Target, a bacterial plasmid stabilization protein: MARIYWTSEASGQLAELDGRSQQAIRRRVDILADSPYAGVALKRDWEGFRKLSAAPLPWVIIYTVRDPETVIIGYLRHARSRWESR

Starting binder, a nanobody: QVQLVESGGGLVQAGGSLRLSCAASGISRKAFWFAWYRQDPGKQRALVARILDELYDIYDDSVKGRFTISRDNAKNTVHLQMNSLKPEDTAVYYCNAFNPSGDARYWGQGTQVTVSS

This is the structural model for those sequences.
Amino acid sequence: MARIYWTSEASGQLAELDGRSQQAIRRRVDILADSPYAGVALKRDWEGFRKLSAAPLPWVIIYTVRDPETVIIGYLRHARSRWESR
Amino acid sequence: QVQLVESGGGLVQAGGSLRLSCAASGISRKAFWFAWYRQDPGKQRALVARILDELYDIYDDSVKGRFTISRDNAKNTVHLQMNSLKPEDTAVYYCNAFNPSGDARYWGQGTQVTVSS
């Protein structure tokens, strides 16, 4: 079971969201404790990171697996923003 | 305007050490992650180390235990301490600043590291 750490950037973003969104994102992030690789691996400028959708909310969790017991939540993105580089 | 300026490269014997520095100007510290990349002739740049904030560093397996990335947010500087250097560490090293929003990324000019046997 992996421990989940939040960067200051990600924590600040979460704190700016409404309580319903915060709860939904936290529930999705908790899946990573048992399944750190559940998100989709990212490429190019995001190599080394993974994304996990917080559906049904339009939020994407950008995270990395530092080791099998350590997950770091790096950033939160709105699903409609252009953030992933080709 | 964001600018990254590397320094600290040079020639060193195998087993030696170097400390690379990257001075960042015009940067909002809360919006950027920093990394060091290396480039070998004829190849694409490859990630060496990345730092998300002061606490979360990530390394390519080939440098774990030998290299340490760090950042000083007050000075907007990033460092790569390179210990136990090997000839295969010879490359041009680039500082990279990456906005996790995906809007902006910046590269320094590069600094040559040459490790002689």

Numbering runs sequentially along each chain and follows no antibody scheme. The binder initially covers a strand surface that includes target Y5, T64, I72 and Y75, along with a loop carrying target D45, W46 and F49. All structures and effects reported here come from computer prediction, and none is measured. Each design edits the best binder so far, called the template.

## Design 1: positions 33 and 56

The edits are W to F at position 33 in CDR1 and Y to F at position 56 in CDR2. W33 lies against target W46, F49, G74 and Y75, and Y56 against target Y5, W6, T7 and I72. Introducing the pair is predicted to lower binding, so the template stands. F33 keeps only target F49, while F56 loses just W6. The smaller ring at 33 may cover too little surface in this setting.

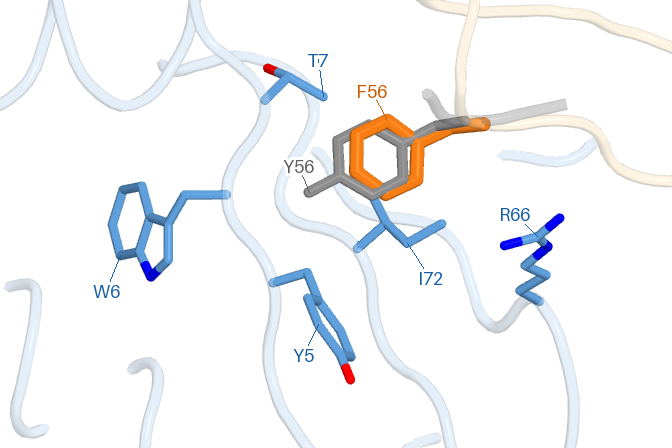
Y to F at position 56 beside target Y5, W6, T7 and I72, with the old side chain gray, the new one orange and the target blue. The close-ups each come from a single predicted structure, whose polar contacts are dashed; the text goes by what most predictions agree on, which may be fewer bonds.

## Design 2: positions 56, 57, 98 and 103

CDR2 receives Y to F at position 56 and D to S at 57, and CDR3 receives F to L at 98 and D to G at 103. Y56 covers the patch around target Y5, D57 forms a salt bridge with target R66, F98 meets target D45 and W46, and D103 grazes target R82. The prediction calls binding improved, and this becomes the template. F56 keeps its patch, S57 gives up the bridge, and L98 settles against target W46 and F49. Leucine may fit these rings better, though no edit is isolated.

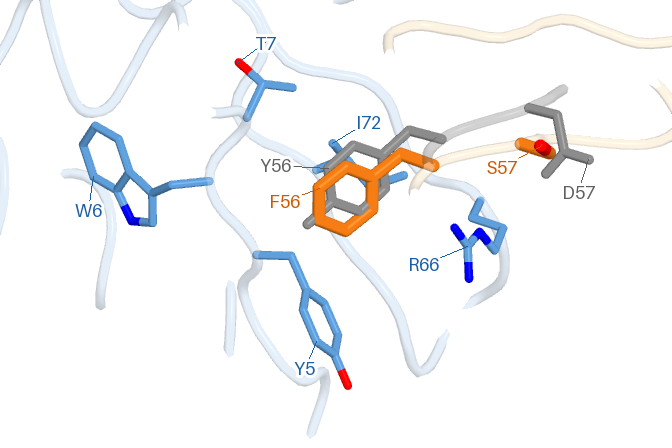
Y to F at position 56 and D to S at 57, with target Y5, R66 and I72.

## Design 3: positions 31 and 103

The edits are A to D at position 31 in CDR1 and G to E at 103. A31 brushes target E9, and G103 brushes target D45, W46 and W83. For predicted binding, the pair is detrimental. Neither acid finds a steady partner, and binder L98 and P100 lose hydrophobic contacts. Repulsion from the target's nearby acids may contribute.

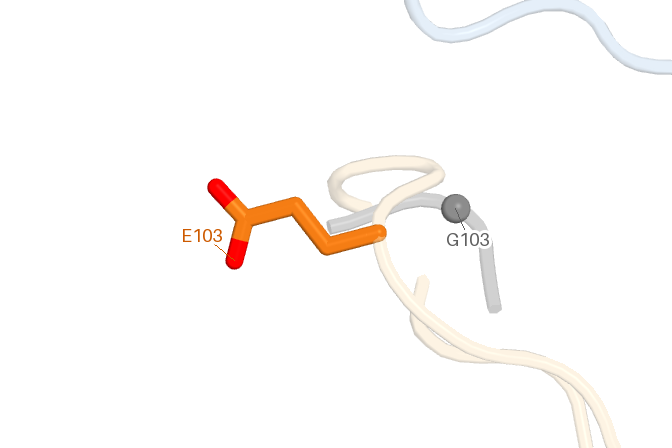
G to E at position 103, with the old binder laid onto the new pose and no target residue near enough to draw.

## Design 4: positions 52 and 105

The edits are L to I at position 52 in CDR2 and R to S at 105 in CDR3. L52 touches target T7, F49 and I72, while R105 hydrogen bonds to the backbone of target D45. All told, the variant is predicted to bind more strongly and becomes the template. I52 contacts target F49 and T64, and S105 hydrogen bonds to D45. Binder framework residue Y37 gains bonds to the backbone of target R44 and D45, suggesting that the shorter serine lets this loop approach.

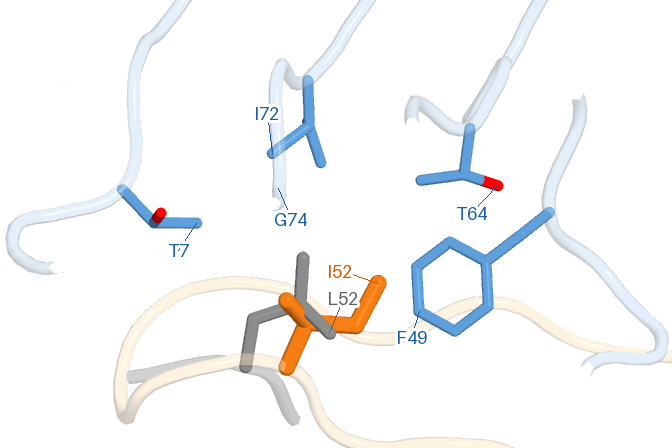
L to I at position 52, among target T7, F49, T64 and I72.

## Design 5: positions 56, 57, 101 and 103

The edits are F to Y at position 56, S to D at 57, S to A at 101 in CDR3 and G to E at 103. F56 rests on target Y5 and I72, while the others only skim the target. With these in place, predicted binding stays about level, and the template is retained. D57 and E103 form salt bridges with target R66 and R77, respectively. Exposed charge pairs may barely repay the cost of shedding water.

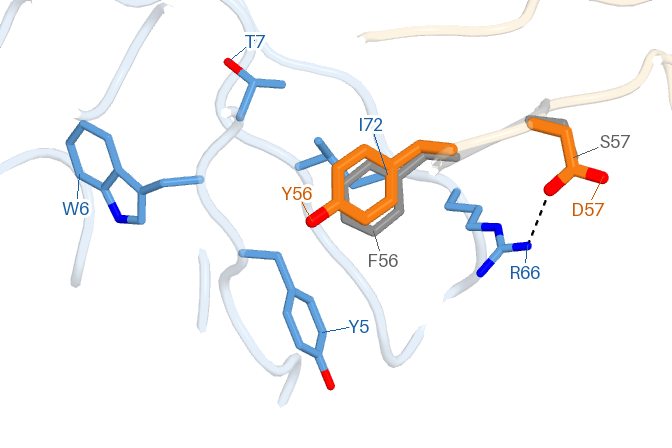
F to Y at position 56 and S to D at 57, with target Y5, T7, R66 and I72.

## Design 6: positions 101 and 102

CDR3 receives S to Y at position 101 and G to M at 102, which lightly touch target Y75 and R86, respectively. Introducing them is expected to leave binding essentially intact, and neither is kept. Y101 only grazes target Y75, and M102 target W83, so the added bulk probably buries little surface.

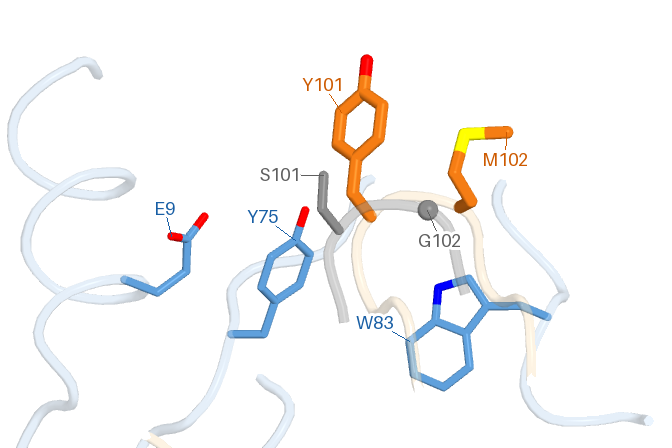
S to Y at position 101 and G to M at 102, near target Y75 and W83.

## Design 7: positions 56 and 96

The edits are F to Y at position 56, over target Y5 and I72, and N to Y at 96, a CDR3 residue just touching target D45. The prediction calls binding greatly weakened relative to the template. No reliable complex emerges. Since earlier designs accommodate Y56, the likelier cause is Y96 crowding the D45 loop.

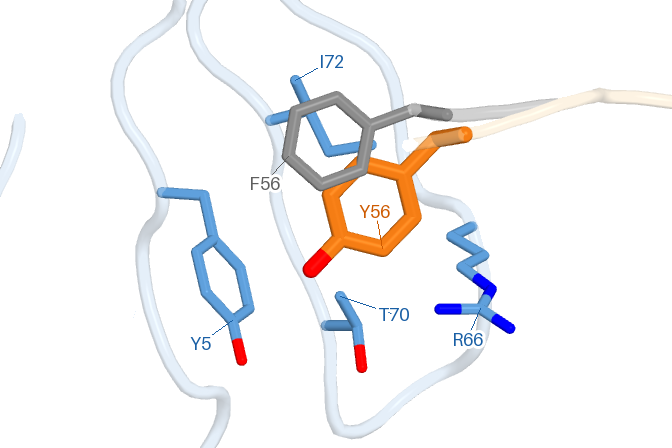
F to Y at position 56, with target Y5, R66, T70 and I72.

## Design 8: positions 50, 52, 53 and 56

CDR2 receives R to K at position 50, I to P at 52, D to N at 53 and F to D at 56. R50 bonds to the backbone of target D45 and E47 and lies against F49. I52 meets target F49 and T64, D53 target T7 and S8, and F56 target Y5 and I72. For modelled binding, the set is detrimental. The pose shifts, K50 keeps the bonds but loses target F49, and D56 pairs with target R66. That salt bridge seems a poor substitute for the lost hydrophobic contacts.

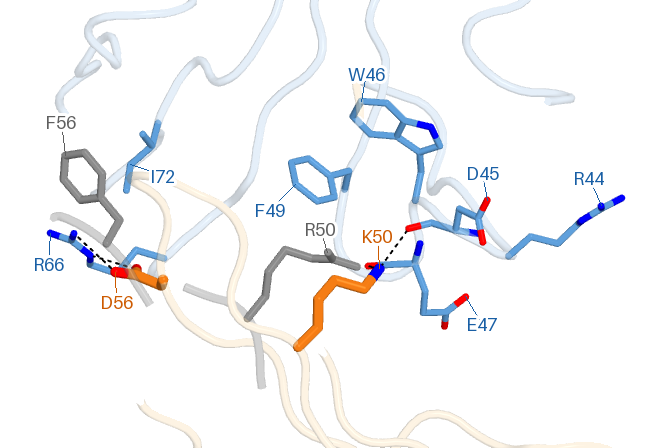
R to K at position 50 and F to D at 56, with target D45, E47, F49 and R66.

## Design 9: positions 33 and 98

The edits are W to F at position 33, which contacts target F49, G74 and Y75, and L to F at 98, which contacts target W46. All told, the variant is predicted to bind far more weakly. F33 retains only target F49. F98 spreads over target D45, W46 and F49, but binder Y37 loses its hold on that loop, perhaps because the larger ring wedges it away.

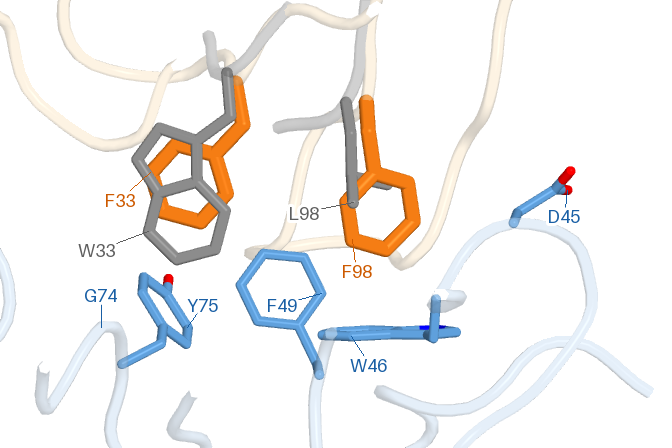
W to F at position 33 and L to F at 98, with target D45, W46, F49 and Y75.

## Design 10: positions 50 and 101

The edits are R to F at position 50, which bonds to the backbone of target D45 and E47, and S to L at 101, at the edge of target Y75. With both in place, predicted binding falls sharply. The binder has no dependable placement. Position 101 has tolerated a large side chain, so suspicion falls on F50, whose ring cannot donate those hydrogen bonds.

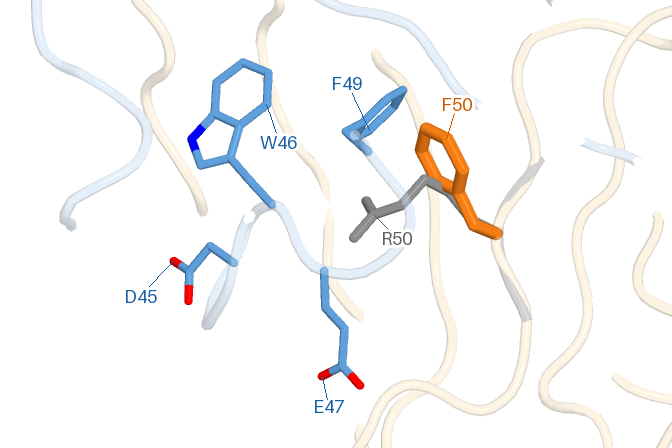
R to F at position 50, with the variant laid onto the template's pose beside target D45, E47 and F49.

## Design 11: positions 33 and 102

The edits are W to F at position 33, against target F49, G74 and Y75, and G to P at 102, which skims target R86. Introducing them is predicted to raise binding, giving a new template. This time F33 keeps all of tryptophan's partners and adds target W46, while P102 brushes target R82 and W83. Proline may stiffen CDR3 in a useful shape, and the value of F33 appears to depend on the accompanying residues.

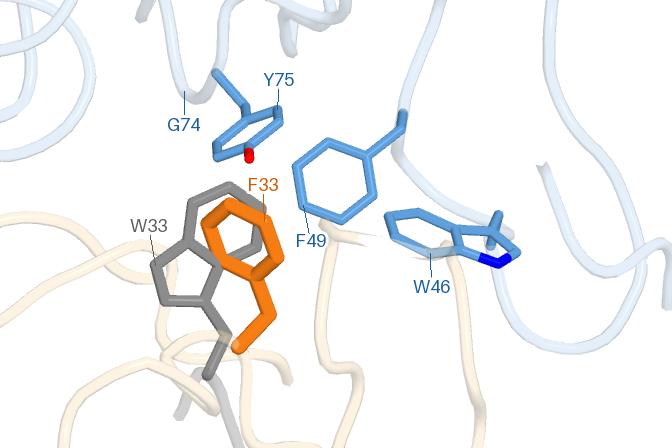
W to F at position 33, among target W46, F49, G74 and Y75.

## Design 12: positions 100 and 105

CDR3 receives P to R at position 100 and S to I at 105. P100 sits against target Y75, and S105 hydrogen bonds to target D45. The prediction calls binding much weaker than the template's. R100 scarcely reaches Y75, I105 has no hydroxyl to offer D45, and binder Y37 loses its bond to that residue's backbone. Either edit could be responsible.

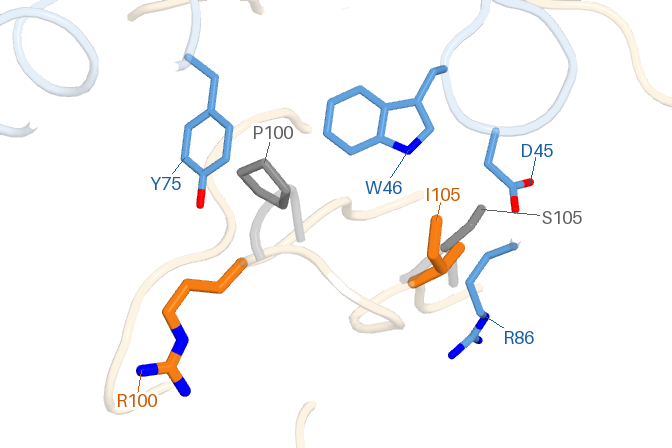
P to R at position 100 and S to I at 105, with target D45, W46 and Y75.

## Design 13: positions 52 and 103

The edits are I to M at position 52, which meets target F49 and T64, and G to I at 103, close to target W46, W83 and E84. For predicted binding, the pair is strongly detrimental. M52 adds target I72 and I103 presses against target W83, but the pose shifts and binder Y37 loses its backbone bonds. The new side chains may gain contact by displacing the binder.

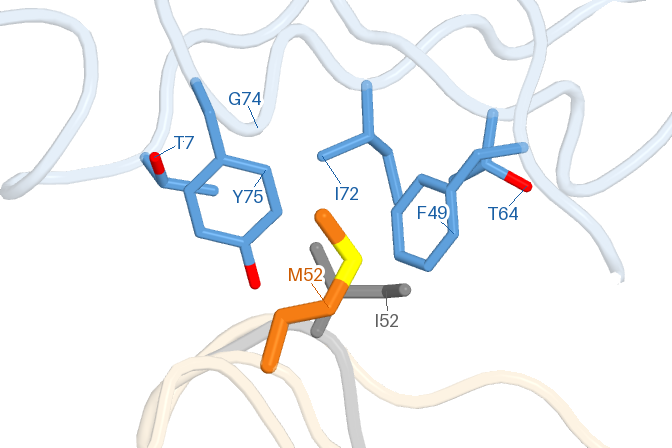
I to M at position 52, with target F49, T64 and I72.

## Design 14: positions 56 and 101

The edits are F to L at position 56, over target Y5 and I72, and S to G at 101, which grazes target Y75. All told, the variant is expected to bind more weakly. L56 keeps I72 but loses Y5, suggesting that a flat ring spans this patch better. Glycine may also loosen CDR3.

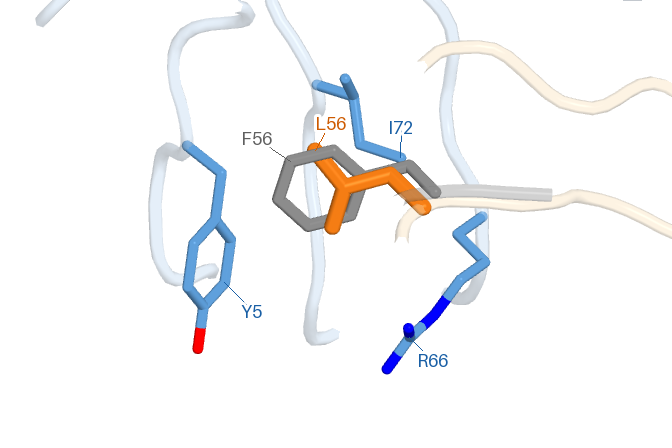
F to L at position 56, with target Y5, R66 and I72.

## Design 15: positions 34 and 53

The edits are F to M at position 34, a CDR1 residue with no stable target contact, and D to S at 53, against target T7. With both in place, predicted binding rises, and the design becomes the template. S53 keeps T7, M34 stays out of contact, and the backbones of binder P100 and P102 gain hydrogen bonds to target R77. Contacts at the edited positions do not explain the gain, which may be indirect.

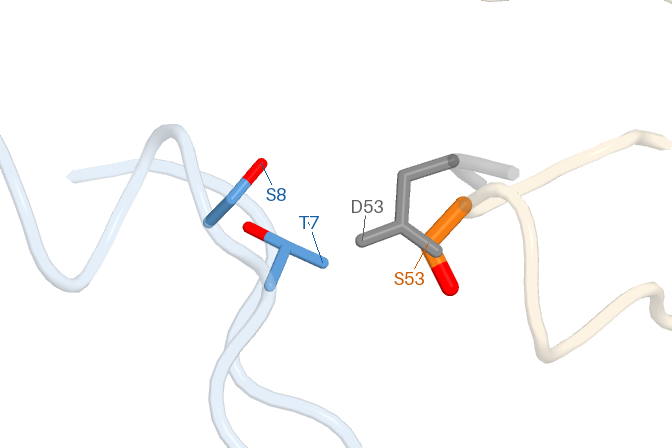
D to S at position 53, beside target T7 and S8.

## Design 16: positions 98 and 100

The edits are L to F at position 98, against target W46, and P to A at 100, which contacts target W46, Y75 and R77. Introducing them is predicted to lower binding steeply. The complex cannot be modelled with confidence. Alanine lacks proline's ring and rigidity, and F98, though present in the starting binder, may fit the current template poorly.

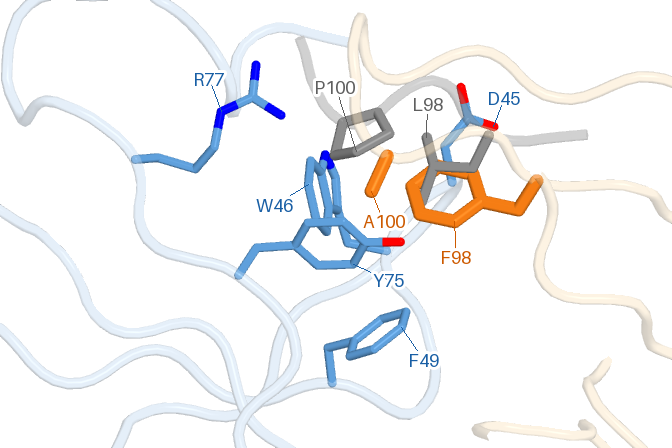
P to A at position 100 and L to F at 98, with target W46, F49, Y75 and R77.

## Design 17: positions 50, 56, 100 and 101

The edits are R to P at position 50, F to Y at 56, P to A at 100 and S to N at 101. R50 holds the target's D45 loop, F56 covers target Y5, R66 and I72, and P100 and S101 lie by target Y75 and R77. The prediction calls binding severely weakened, and no trustworthy pose results. Losing R50 and P100 plausibly matters most, since both make substantial contacts.

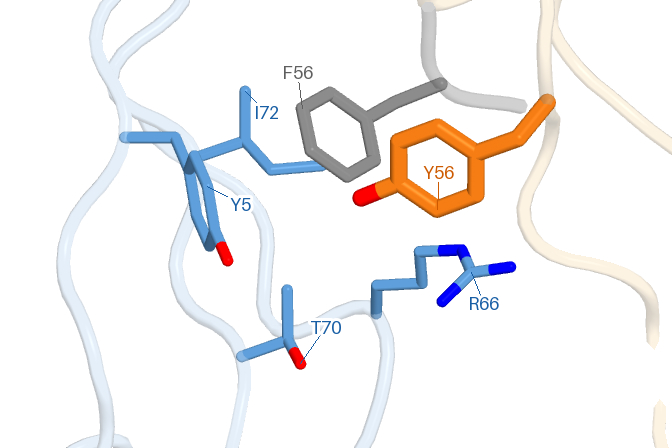
F to Y at position 56, with the variant laid onto the template's pose near target Y5, R66 and I72.

## Design 18: positions 30 and 101

The edits are K to R at position 30 in CDR1, which brushes target E9, and S to P at 101, which brushes target Y75 and R77. For predicted binding, the pair is highly detrimental. R30 has no lasting partner, and P101 leans on target Y75. These contacts do not account for the drop, although a run of prolines from 100 to 102 could distort CDR3.

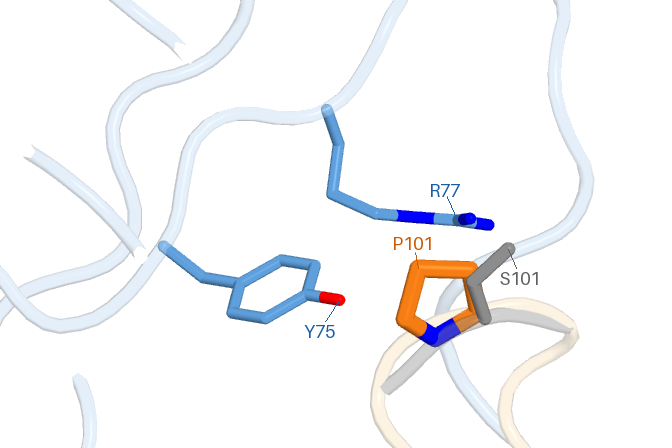
S to P at position 101, with target Y75 and R77.

## What the target favors

Design 15 is the best overall. It carries the edits of designs 2, 4, 11 and 15, has a confidently modelled interface, and is predicted to bind far better than the starting nanobody.

Final binder: QVQLVESGGGLVQAGGSLRLSCAASGISRKAFFMAWYRQDPGKQRALVARIISELFSIYDDSVKGRFTISRDNAKNTVHLQMNSLKPEDTAVYYCNALNPSPGASYWGQGTQVTVSS

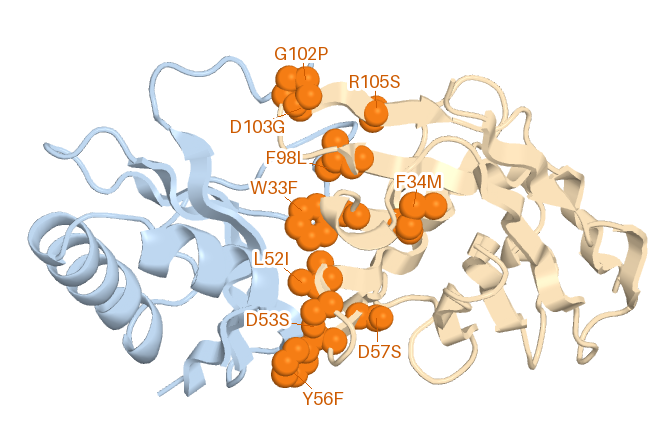
The final complex, with the target pale blue, the binder pale orange and side chains that differ from the start as orange spheres.

The predictions favor hydrogen bonds to the target loop from R44 to E47, supplied by binder Y37, L47, R50 and S105. Beside it, they favor closely fitted hydrophobic side chains: F33 and I52 on target F49, L98 on target W46, and P100 against target W46 and Y75. Binder position 56 suits an aromatic ring over target Y5 and I72, and the CDR3 backbone at 100 and 102 engages target R77.

Because edits come in groups, individual assignments remain inferences. The predictions argue against replacing binder R50 or P100, adding bulk at 96 or 98, placing a large hydrophobe at 103, or putting proline at 101. Added salt bridges show no net predicted benefit, and extra contacts are not favored when they come at the cost of Y37's hold on the target loop.